Biochemist: The target is a ChsH2 rubredoxin-like zinc ribbon domain-containing protein from Metallosphaera, or possibly one domain of it: MESFREGKVPYLHCLNCKRNFFYPRDRCPNCHSSSLEVRVSSGKGKVFSVTEFQGKVYAIIEMEEGFRLYANVLDKVEIGEEVIAVKGDGRPNFKRVSKP

The starting binder is an antibody Fv, numbered sequentially along each chain: VH: EVQLQQSGPELVQPGASVKISCKTSGYSFTLYKMHWVKQSHGKSLEWIGGIIVVFDFTSYKQSFKDKATLTVDKSSSTAYMELNSLTSEDSAVYYCATGRRAYWGQGTLVTVSA VL: DILLTQSPAILSVSPGERVSFSCRASQSVESNLHWFQQRINGSPRLLIEYASKSLSGIPSRFSGSGSGTDFTLTINSVESEDIADYYCQQSMSSAYTFGSGTKLEIK

A model of the two together, with the target as the first chain:
């Protein structure tokens, strides 16, 4: 997806119940309204769960906007750590927010 | 300024196909759903379908699933609708619309003649 | 599909009068109901979204109300430029539908 190459995380906002979700649908998964609009996330999130497989880090990220997505993480992270979306390979990629 | 510029009128024979273009400018093309709407002469508006551009996700009214095909070219910010197997019942003005229905093209007249 | 029934088919009023357009849905659309104006030879123009929210640039004489199945578009004081067809449209279901329209005529 071209948005992910640019480090952008598009999502769907339900204009009926105000909930946000990531995976594309023609109806809100909560209220079933089709009144949806695309928005672009701030890119900020927190690690909700993390898995390492063959030396790569994968995580469920809970975004500031209140939706979750599966993503690659370029750093080793723990649950609850802050992460930010970065440019990548057409998939969602995140890195740990830099600390001194 | 937002603009949706549709391709010109089409006069076609029954059984043919037509592809209508909707070239857009002045807004973020990928952030909105593009809708297509039919209006037969002197009649109400009928929603055909739409595409959530950033996700390339299409949905159609059931009666148009075998009639219309919606596509986009993100590099040119252009949406397309192809209508196949045309009959006289397909003669209408066709609109593209986006921006939560706030922006409409000028319409494309399709006339199917014997 | 959700059927939208507009009544009456034709409204004929004098300039300055208050006029109301009715739209009824065959099932609840909550507030997912929108109103359009279409002048002769023109494209549809969105007036009101989500039952009652006016778009920027729409004259304040236009207002919308209702929820669920019964909706009203109101023009407080009709002007000659308001001669047009008016349509409601729902976005509750994935198959959007329009009403049959109400034609506004000015005496």
């Amino acid at each position: 997806m071209e948005s992910f190459r640019e480090g952008k995380v598009p999502y769907l906002h339900c204009l009926n119940c105000k909930r946000n979700f990531f995976y594309p649908r023609d109806r809100c998964p909560n209220c079933h309204s089709s009144s949806l609009e695309v928005r672009v996330s701030s890119g900020k999130g927190k690690v909700f769960s993390v898995t390492e497989f063959q030396g790569k880090v994968y995580a469920i990220i809970e975004m500031e906007e209140g939706f979750r997505l599966y993503a690659n993480v370029l750093d080793k992270v723990e649950i609850g750590e802050e992460v930010i979306a970065v440019k990548g390979d057409g998939r969602p990629n995140f890195k740990r927010v830099s600390k001194p | 300024e937002v603009q949706l510029q549709q391709s010109g009128p089409e006069l076609v024979q029954p059984g043919a196909s037509v592809k209508i273009s909707c070239k857009t400018s002045g807004y973020s093309f990928t952030l909105y759903k593009m809708h297509w709407v039919k209006q037969s002469h002197g009649k109400s508006l009928e929603w055909i379908g739409g595409i959530i551009v950033v996700f390339d996700f299409t949905s159609y009214k059931q009666s148009f699933k075998d009639k219309a095909t919606l596509t986009v070219d993100k590099s040119s910010s252009t949406a397309y609708m192809e209508l196949n197997s045309l009959t006289s019942e397909d003669s209408a003005v066709y609109y593209c619309a986006t921006g939560r229905r706030a922006y409409w093209g000028q319409g494309t007249l399709v006339t199917v003649s014997a | 599909d959700i059927l939208l029934t507009q009544s009456p088919a034709i409204l004929s009023v004098s300039p300055g009068e208050r006029v109301s357009f009715s739209c009824r849905a065959s099932q609840s659309v909550e507030s997912n109901l929108h109103w359009f104006q279409q002048r002769i030879n023109g494209s549809p123009r969105l007036l009101i979204e989500y039952a009652s929210k006016s778009l920027s640039g729409i004259p304040s004489r236009f207002s919308g109300s209702g929820s669920g199945t019964d909706f009203t578009l109101t023009i407080n004081s009709v002007e000659s430029e308001d001669i047009a067809d008016y349509y409601c449209q729902q976005s509750m279901s994935s198959a959007y539908t329009f009403g049959s329209g109400t034609k506004l005529e000015i005496k």

Where do they meet?

Structural biologist: The heavy chain covers a nonpolar patch made of target Met1, Pro10, Leu12, Pro24 and Val38, and also reaches target Leu15 and Glu37. The light chain meets target Leu15, Asn16 and a loop carrying Ser33, Ser34 and Ser35. Both chains approach target Asp26. All structures and binding effects here are computed, not measured, and may be mistaken.

Biochemist: Each trial edits the best design so far, which we'll call the template. Light Asn32, in CDR-L1, hydrogen-bonds to target Asn16 and Ser35. How would you describe the impact of light Asn32Gly on binding?

Structural biologist: Negative, most likely. The model can no longer place the antibody with confidence. Glycine has no side chain to bridge those two polar residues, which probably explains the loss. The template stays.

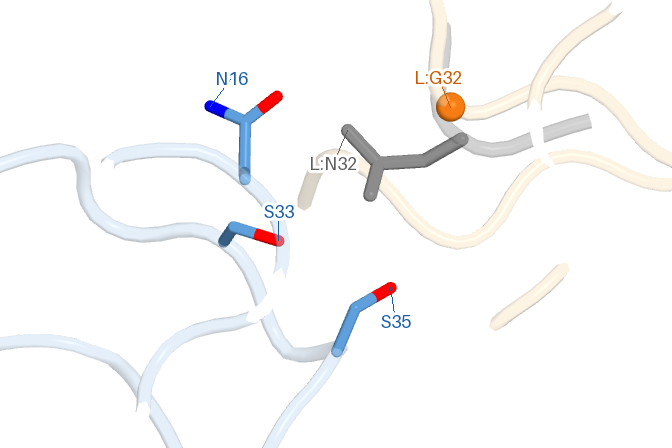
Light Asn32Gly beside target Asn16, Ser33 and Ser35, with the old side chain gray, the new one orange and target residues blue. Each close-up shows one of several predicted models, with close polar atoms joined by dashes; some don't hold up in repeat predictions, and the text doesn't count them.

Biochemist: In CDR-H2, heavy Val54 rests on target Pro10 and Val38, and heavy Phe57 on target Pro24, Arg25 and Asp26. What's the likely effect of heavy Val54Leu + Phe57Asp?

Structural biologist: Likely a large loss in binding, with no reliable pose. Aspartate replaces a broad ring with a negative charge near target Asp26, and leucine may crowd the valine's spot. Either could be responsible, and neither is kept.

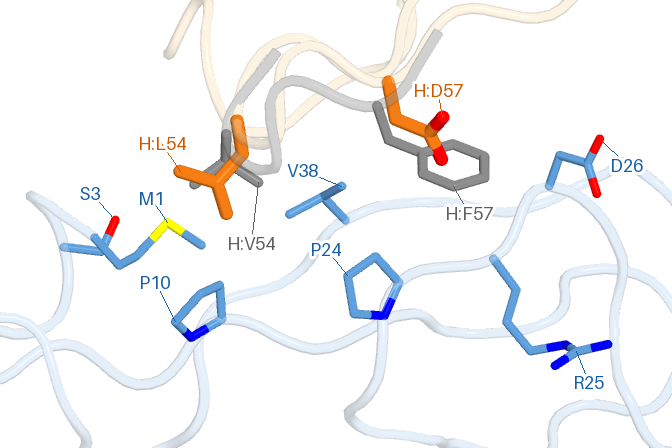
Heavy Val54Leu + Phe57Asp near target Pro10, Pro24, Arg25, Asp26 and Val38.

Biochemist: Heavy Phe55 lies against target Met1, Pro10, Leu12 and Pro24, with heavy Phe57 sharing that Pro24. True or false: heavy Phe55Ser + Phe57Ile would boost affinity.

Structural biologist: False; predicted affinity falls sharply, and the pose becomes uncertain. Removing both rings presumably leaves much of the nonpolar patch uncovered, though this trial can't divide the blame. The template stands.

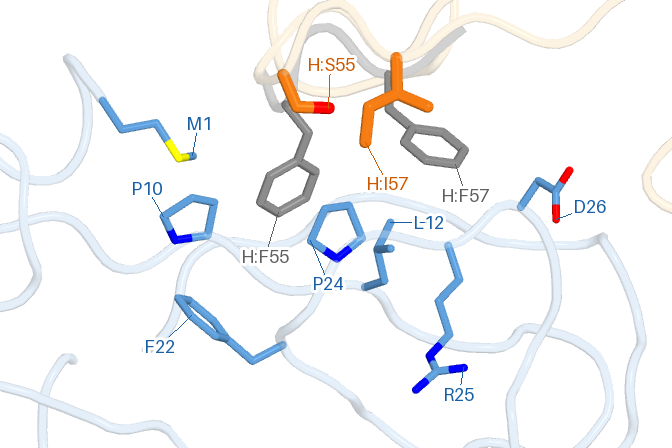
Heavy Phe55Ser + Phe57Ile laid onto the template's pose, near target Met1, Pro10, Leu12, Pro24 and Arg25.

Biochemist: Heavy Arg100, in CDR-H3, leans on target Leu15 and forms a salt bridge with target Glu37. Light Glu30 hydrogen-bonds to target Asn16. How would heavy Arg100Leu + light Glu30Met affect binding?

Structural biologist: Very negatively, most likely. No convincing complex emerges. Neither nonpolar replacement can supply the polar link it removes, so the pair may lose two anchors at once. Both edits are dropped.

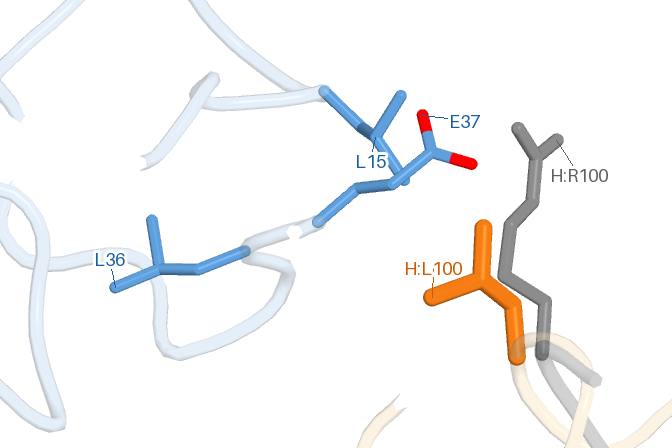
Heavy Arg100Leu near target Leu15, Leu36 and Glu37.

Biochemist: Light Tyr96, in CDR-L3, touches target Ser34 and hydrogen-bonds to its backbone. What's the likely effect of light Tyr96Arg?

Structural biologist: Likely a large gain in binding. Arginine keeps the backbone bond and adds a salt bridge to target Asp26. That aspartate also gains a salt bridge from heavy Lys33 and a hydrogen bond from heavy Ser59, while light Ser94 loses touch with it. A long, positive hydrogen-bond donor seems well suited to a spot between an acid and a serine loop. This becomes the template.

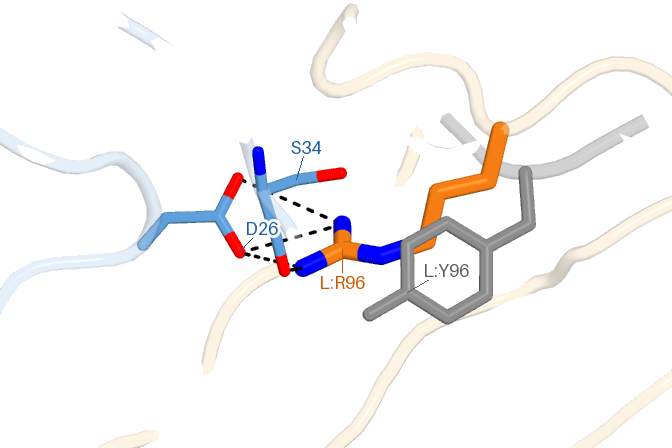
Light Tyr96Arg with target Asp26 and Ser34.

Biochemist: So light Arg96 links target Asp26 and Ser34, while light Ala95 has no consistent contact. True or false: light Ala95Pro + Arg96Phe would raise affinity.

Structural biologist: False; predicted affinity stays about level. Phenylalanine rests against target Ser34, proline has no consistent contact either, and the newly gained links to target Asp26 disappear. However, light Ser93 now hydrogen-bonds to target Arg27, and light Ser94 gains a backbone bond to target Ser34 as light Ser91 loses one. Proline may reshape the loop enough to compensate. We keep the template.

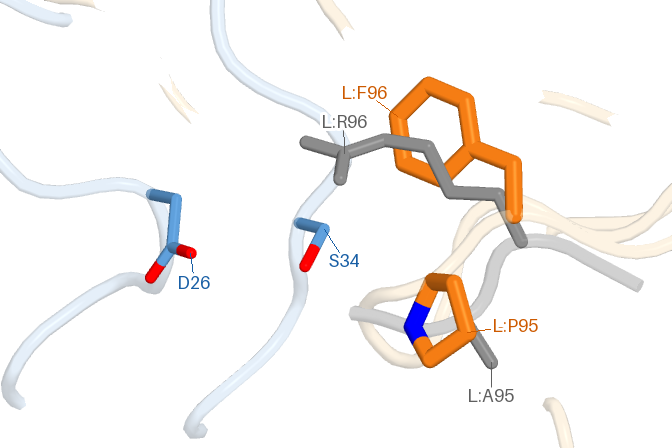
Light Ala95Pro + Arg96Phe with target Asp26 and Ser34.

Biochemist: Heavy Lys33, in CDR-H1, pairs with target Asp26. Light Ser91 bonds through its backbone to target Ser34 and also hydrogen-bonds to target Ser35. How would you describe the impact of heavy Lys33Leu + light Ser91Thr?

Structural biologist: Positive, most likely. Leucine gives up the salt bridge and only grazes target Leu36, Glu37 and Val38. Threonine keeps the hydroxyl, fits against target Ser35 and makes backbone hydrogen bonds along target Ser33 to Ser35. Light Arg96 loses its bond to the target Ser34 backbone, and light Ser94 leaves target Arg27. A closer fit to the serine loop is plausible, but neither edit can take the credit alone. Both enter the template.

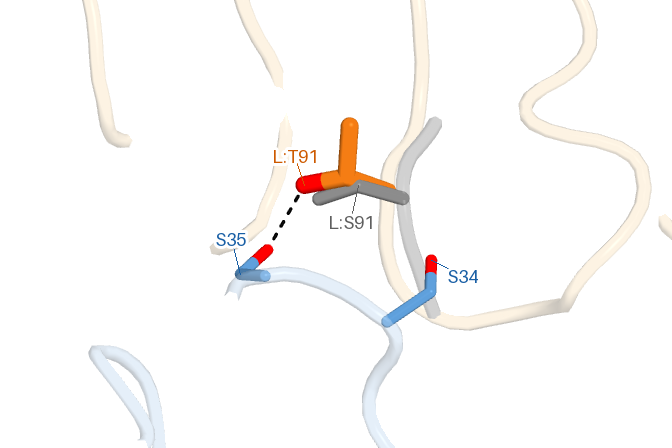
Light Ser91Thr against target Ser34 and Ser35.

Biochemist: Heavy Leu31, also in CDR-H1, sits against target Val40. What's the likely effect of heavy Leu31Ile?

Structural biologist: Likely a loss in binding. Isoleucine merely brushes target Val38 and Val40. It is as large as leucine but branches nearer the backbone, so it probably presents the wrong shape to Val40. Leucine stays.

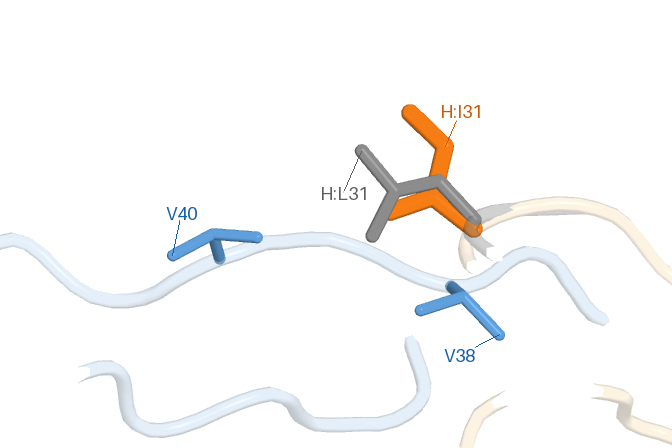
Heavy Leu31Ile near target Val38 and Val40.

Biochemist: Light Tyr50, in CDR-L2, lies on target Leu15 and Ser35. True or false: light Tyr50Phe would boost affinity.

Structural biologist: True, predicted affinity goes up, and the edit joins the template. The ring touches the same two residues, so the contacts don't explain it. Perhaps the hydroxyl was costly to bury without a bonding partner on the target.

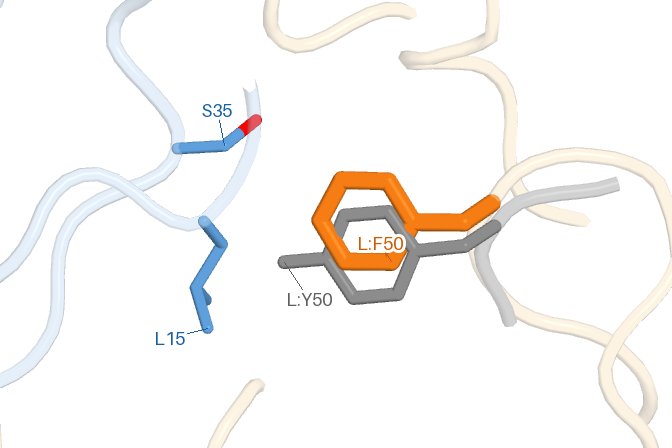
Light Tyr50Phe against target Leu15 and Ser35.

Biochemist: In this template, light Ser94 hydrogen-bonds to target Asp26, and heavy Leu31 still meets target Val40. How would heavy Leu31Ile + light Ser94Asp affect binding?

Structural biologist: Negatively, most likely. Aspartate forms a salt bridge with target Arg27 but also sits close to the like charge of target Asp26. Isoleucine shifts to target Val38, heavy Leu33 settles on target Leu36, and light Thr91 loses some backbone bonding. Repulsion may offset the new bridge, but isoleucine was already unfavorable alone, so the aspartate's own effect is unclear. Neither is kept.

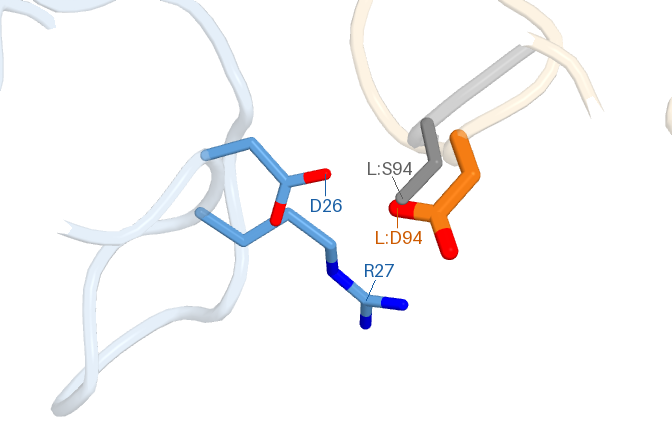
Light Ser94Asp with target Asp26 and Arg27.

Biochemist: Light Arg96 now hydrogen-bonds to the backbone of target Asp26 and lies against target Ser34. What's the likely effect of light Arg96Phe alone?

Structural biologist: Likely a large loss in binding, with no trustworthy pose. A phenyl ring can't donate that hydrogen bond. It was tolerated earlier alongside light Pro95, but that template also differed at three other positions, so the proline is only one possible explanation. Arginine stays.

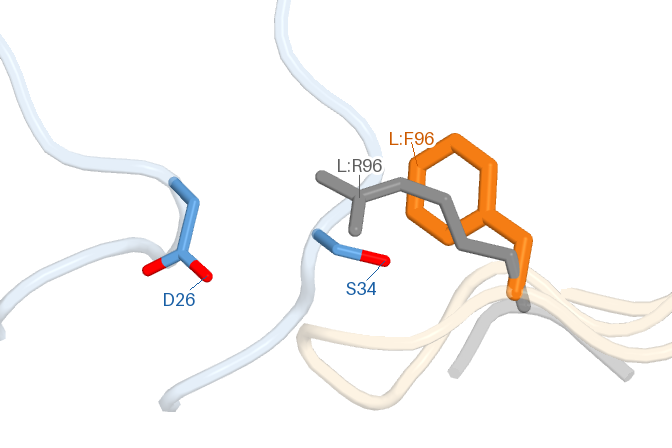
Light Arg96Phe laid onto the template's pose, with target Asp26 and Ser34.

Biochemist: Heavy Phe55 currently covers target Met1, Pro10 and Pro24. True or false: heavy Phe55Asn would improve affinity.

Structural biologist: False; predicted affinity drops steeply. Asparagine only skims target Met1 and Pro24, and no longer reaches Pro10. A small polar group seems a poor match for this greasy surface, which also fits the earlier trial with serine here. The template is unchanged.

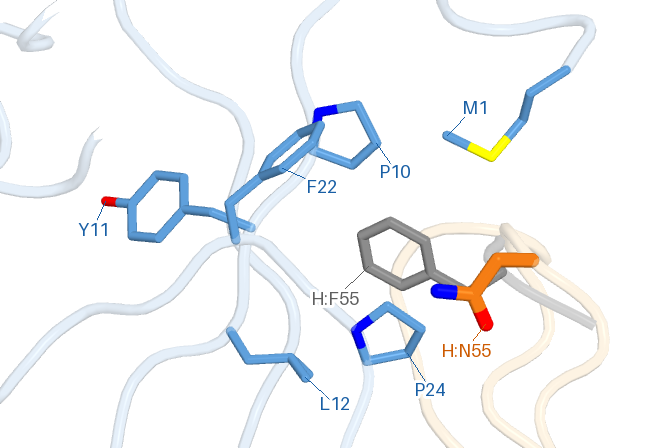
Heavy Phe55Asn near target Met1, Pro10, Leu12 and Pro24.

Biochemist: Heavy Leu31 contacts target Val40, and light Phe50 contacts target Leu15 and Ser35. How would you describe the impact of heavy Leu31Val + light Phe50Tyr?

Structural biologist: Strongly negative, most likely. Valine loses target Val40 and hardly reaches Val38. Tyrosine keeps the ring's contacts, while light Ser94 loses its bond to target Asp26. Both edits probably contribute, since valine branches early like isoleucine, and tyrosine undoes a predicted gain. We keep neither.

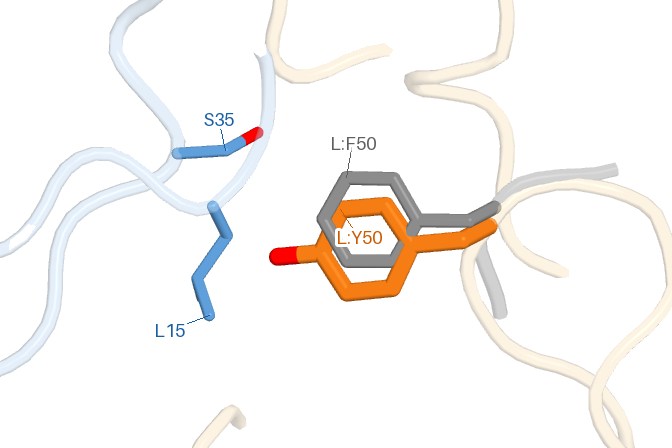
Light Phe50Tyr against target Leu15 and Ser35.

Biochemist: Light Thr91 makes backbone bonds along target Ser33 to Ser35, with a further hydrogen bond and close contact at Ser35. What's the likely effect of light Thr91Leu?

Structural biologist: Likely no real change. Leucine still touches target Ser35 and keeps backbone bonds to Ser33 and Ser34, but no longer bonds to Ser35. Light Asn32 loses target Asn16 and light Ser93 loses its bond to target Ser34, while light Phe50 and Arg96 pick up those respective partners. The exchanges may cancel, and the hydroxyl appears dispensable. Threonine remains in the template.

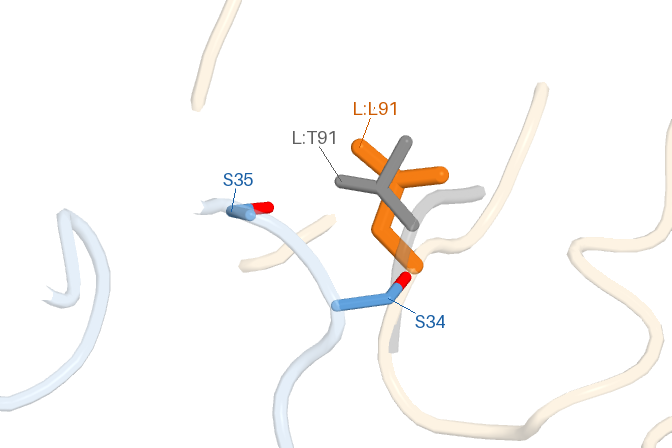
Light Thr91Leu against target Ser34 and Ser35.

Biochemist: Heavy Arg100 still holds target Leu15 and Glu37, and light Asn32 hydrogen-bonds to target Asn16, Ser33 and Ser35. True or false: heavy Arg100Lys + light Asn32Tyr would boost affinity.

Structural biologist: False; predicted affinity goes far down. Lysine keeps the charge but finds no lasting contact, perhaps lacking arginine's reach and broad bonding group. Tyrosine holds target Asn16 but neither serine. Light Glu30 loses its bond to target Asn16, and light Thr91 loses some backbone bonds. Tyrosine may be too bulky here, though the two effects can't be separated. The template stays.

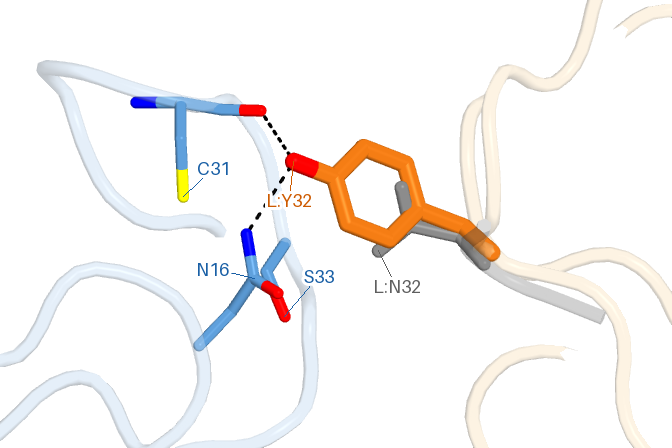
Light Asn32Tyr near target Asn16, Cys31 and Ser33, with the template laid onto the new pose.

Biochemist: Which design comes out best overall?

Structural biologist: The one carrying heavy Lys33Leu and light Tyr50Phe + Ser91Thr + Tyr96Arg. It has a confidently modelled interface and is predicted to bind far better than the start. Its sequence is: VH: EVQLQQSGPELVQPGASVKISCKTSGYSFTLYLMHWVKQSHGKSLEWIGGIIVVFDFTSYKQSFKDKATLTVDKSSSTAYMELNSLTSEDSAVYYCATGRRAYWGQGTLVTVSA VL: DILLTQSPAILSVSPGERVSFSCRASQSVESNLHWFQQRINGSPRLLIEFASKSLSGIPSRFSGSGSGTDFTLTINSVESEDIADYYCQQTMSSARTFGSGTKLEIK

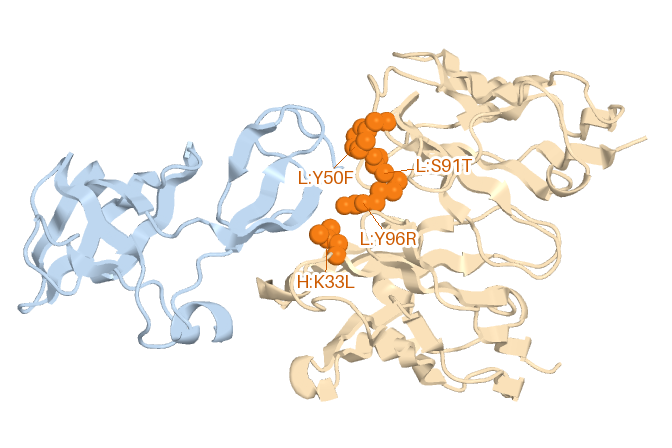
The whole final complex, with the target pale blue, the binder pale orange and side chains that differ from the start as orange spheres.

Biochemist: What does this target want from a binder?

Structural biologist: The predictions favor nonpolar cover that matches its shape: phenylalanine at heavy 55 over target Met1, Pro10 and Pro24, leucine at heavy 31 against target Val40, and phenylalanine at light 50 on target Leu15. On the polar side, they favor arginine at light 96 by target Asp26, and asparagine at light 32 between target Asn16 and the serine loop. Light 91 bonds to that loop largely through its backbone and accepts threonine or leucine.

They also support keeping heavy Val54 and Phe57 on the nonpolar patch, heavy Arg100 at target Glu37 and light Glu30 at target Asn16, though these were changed only in pairs. They argue against small polar residues at heavy 55, early branching at heavy 31, a ring hydroxyl at light 50, glycine at light 32 and phenylalanine alone at light 96. More tentatively, they discourage placing an acid beside target Asp26.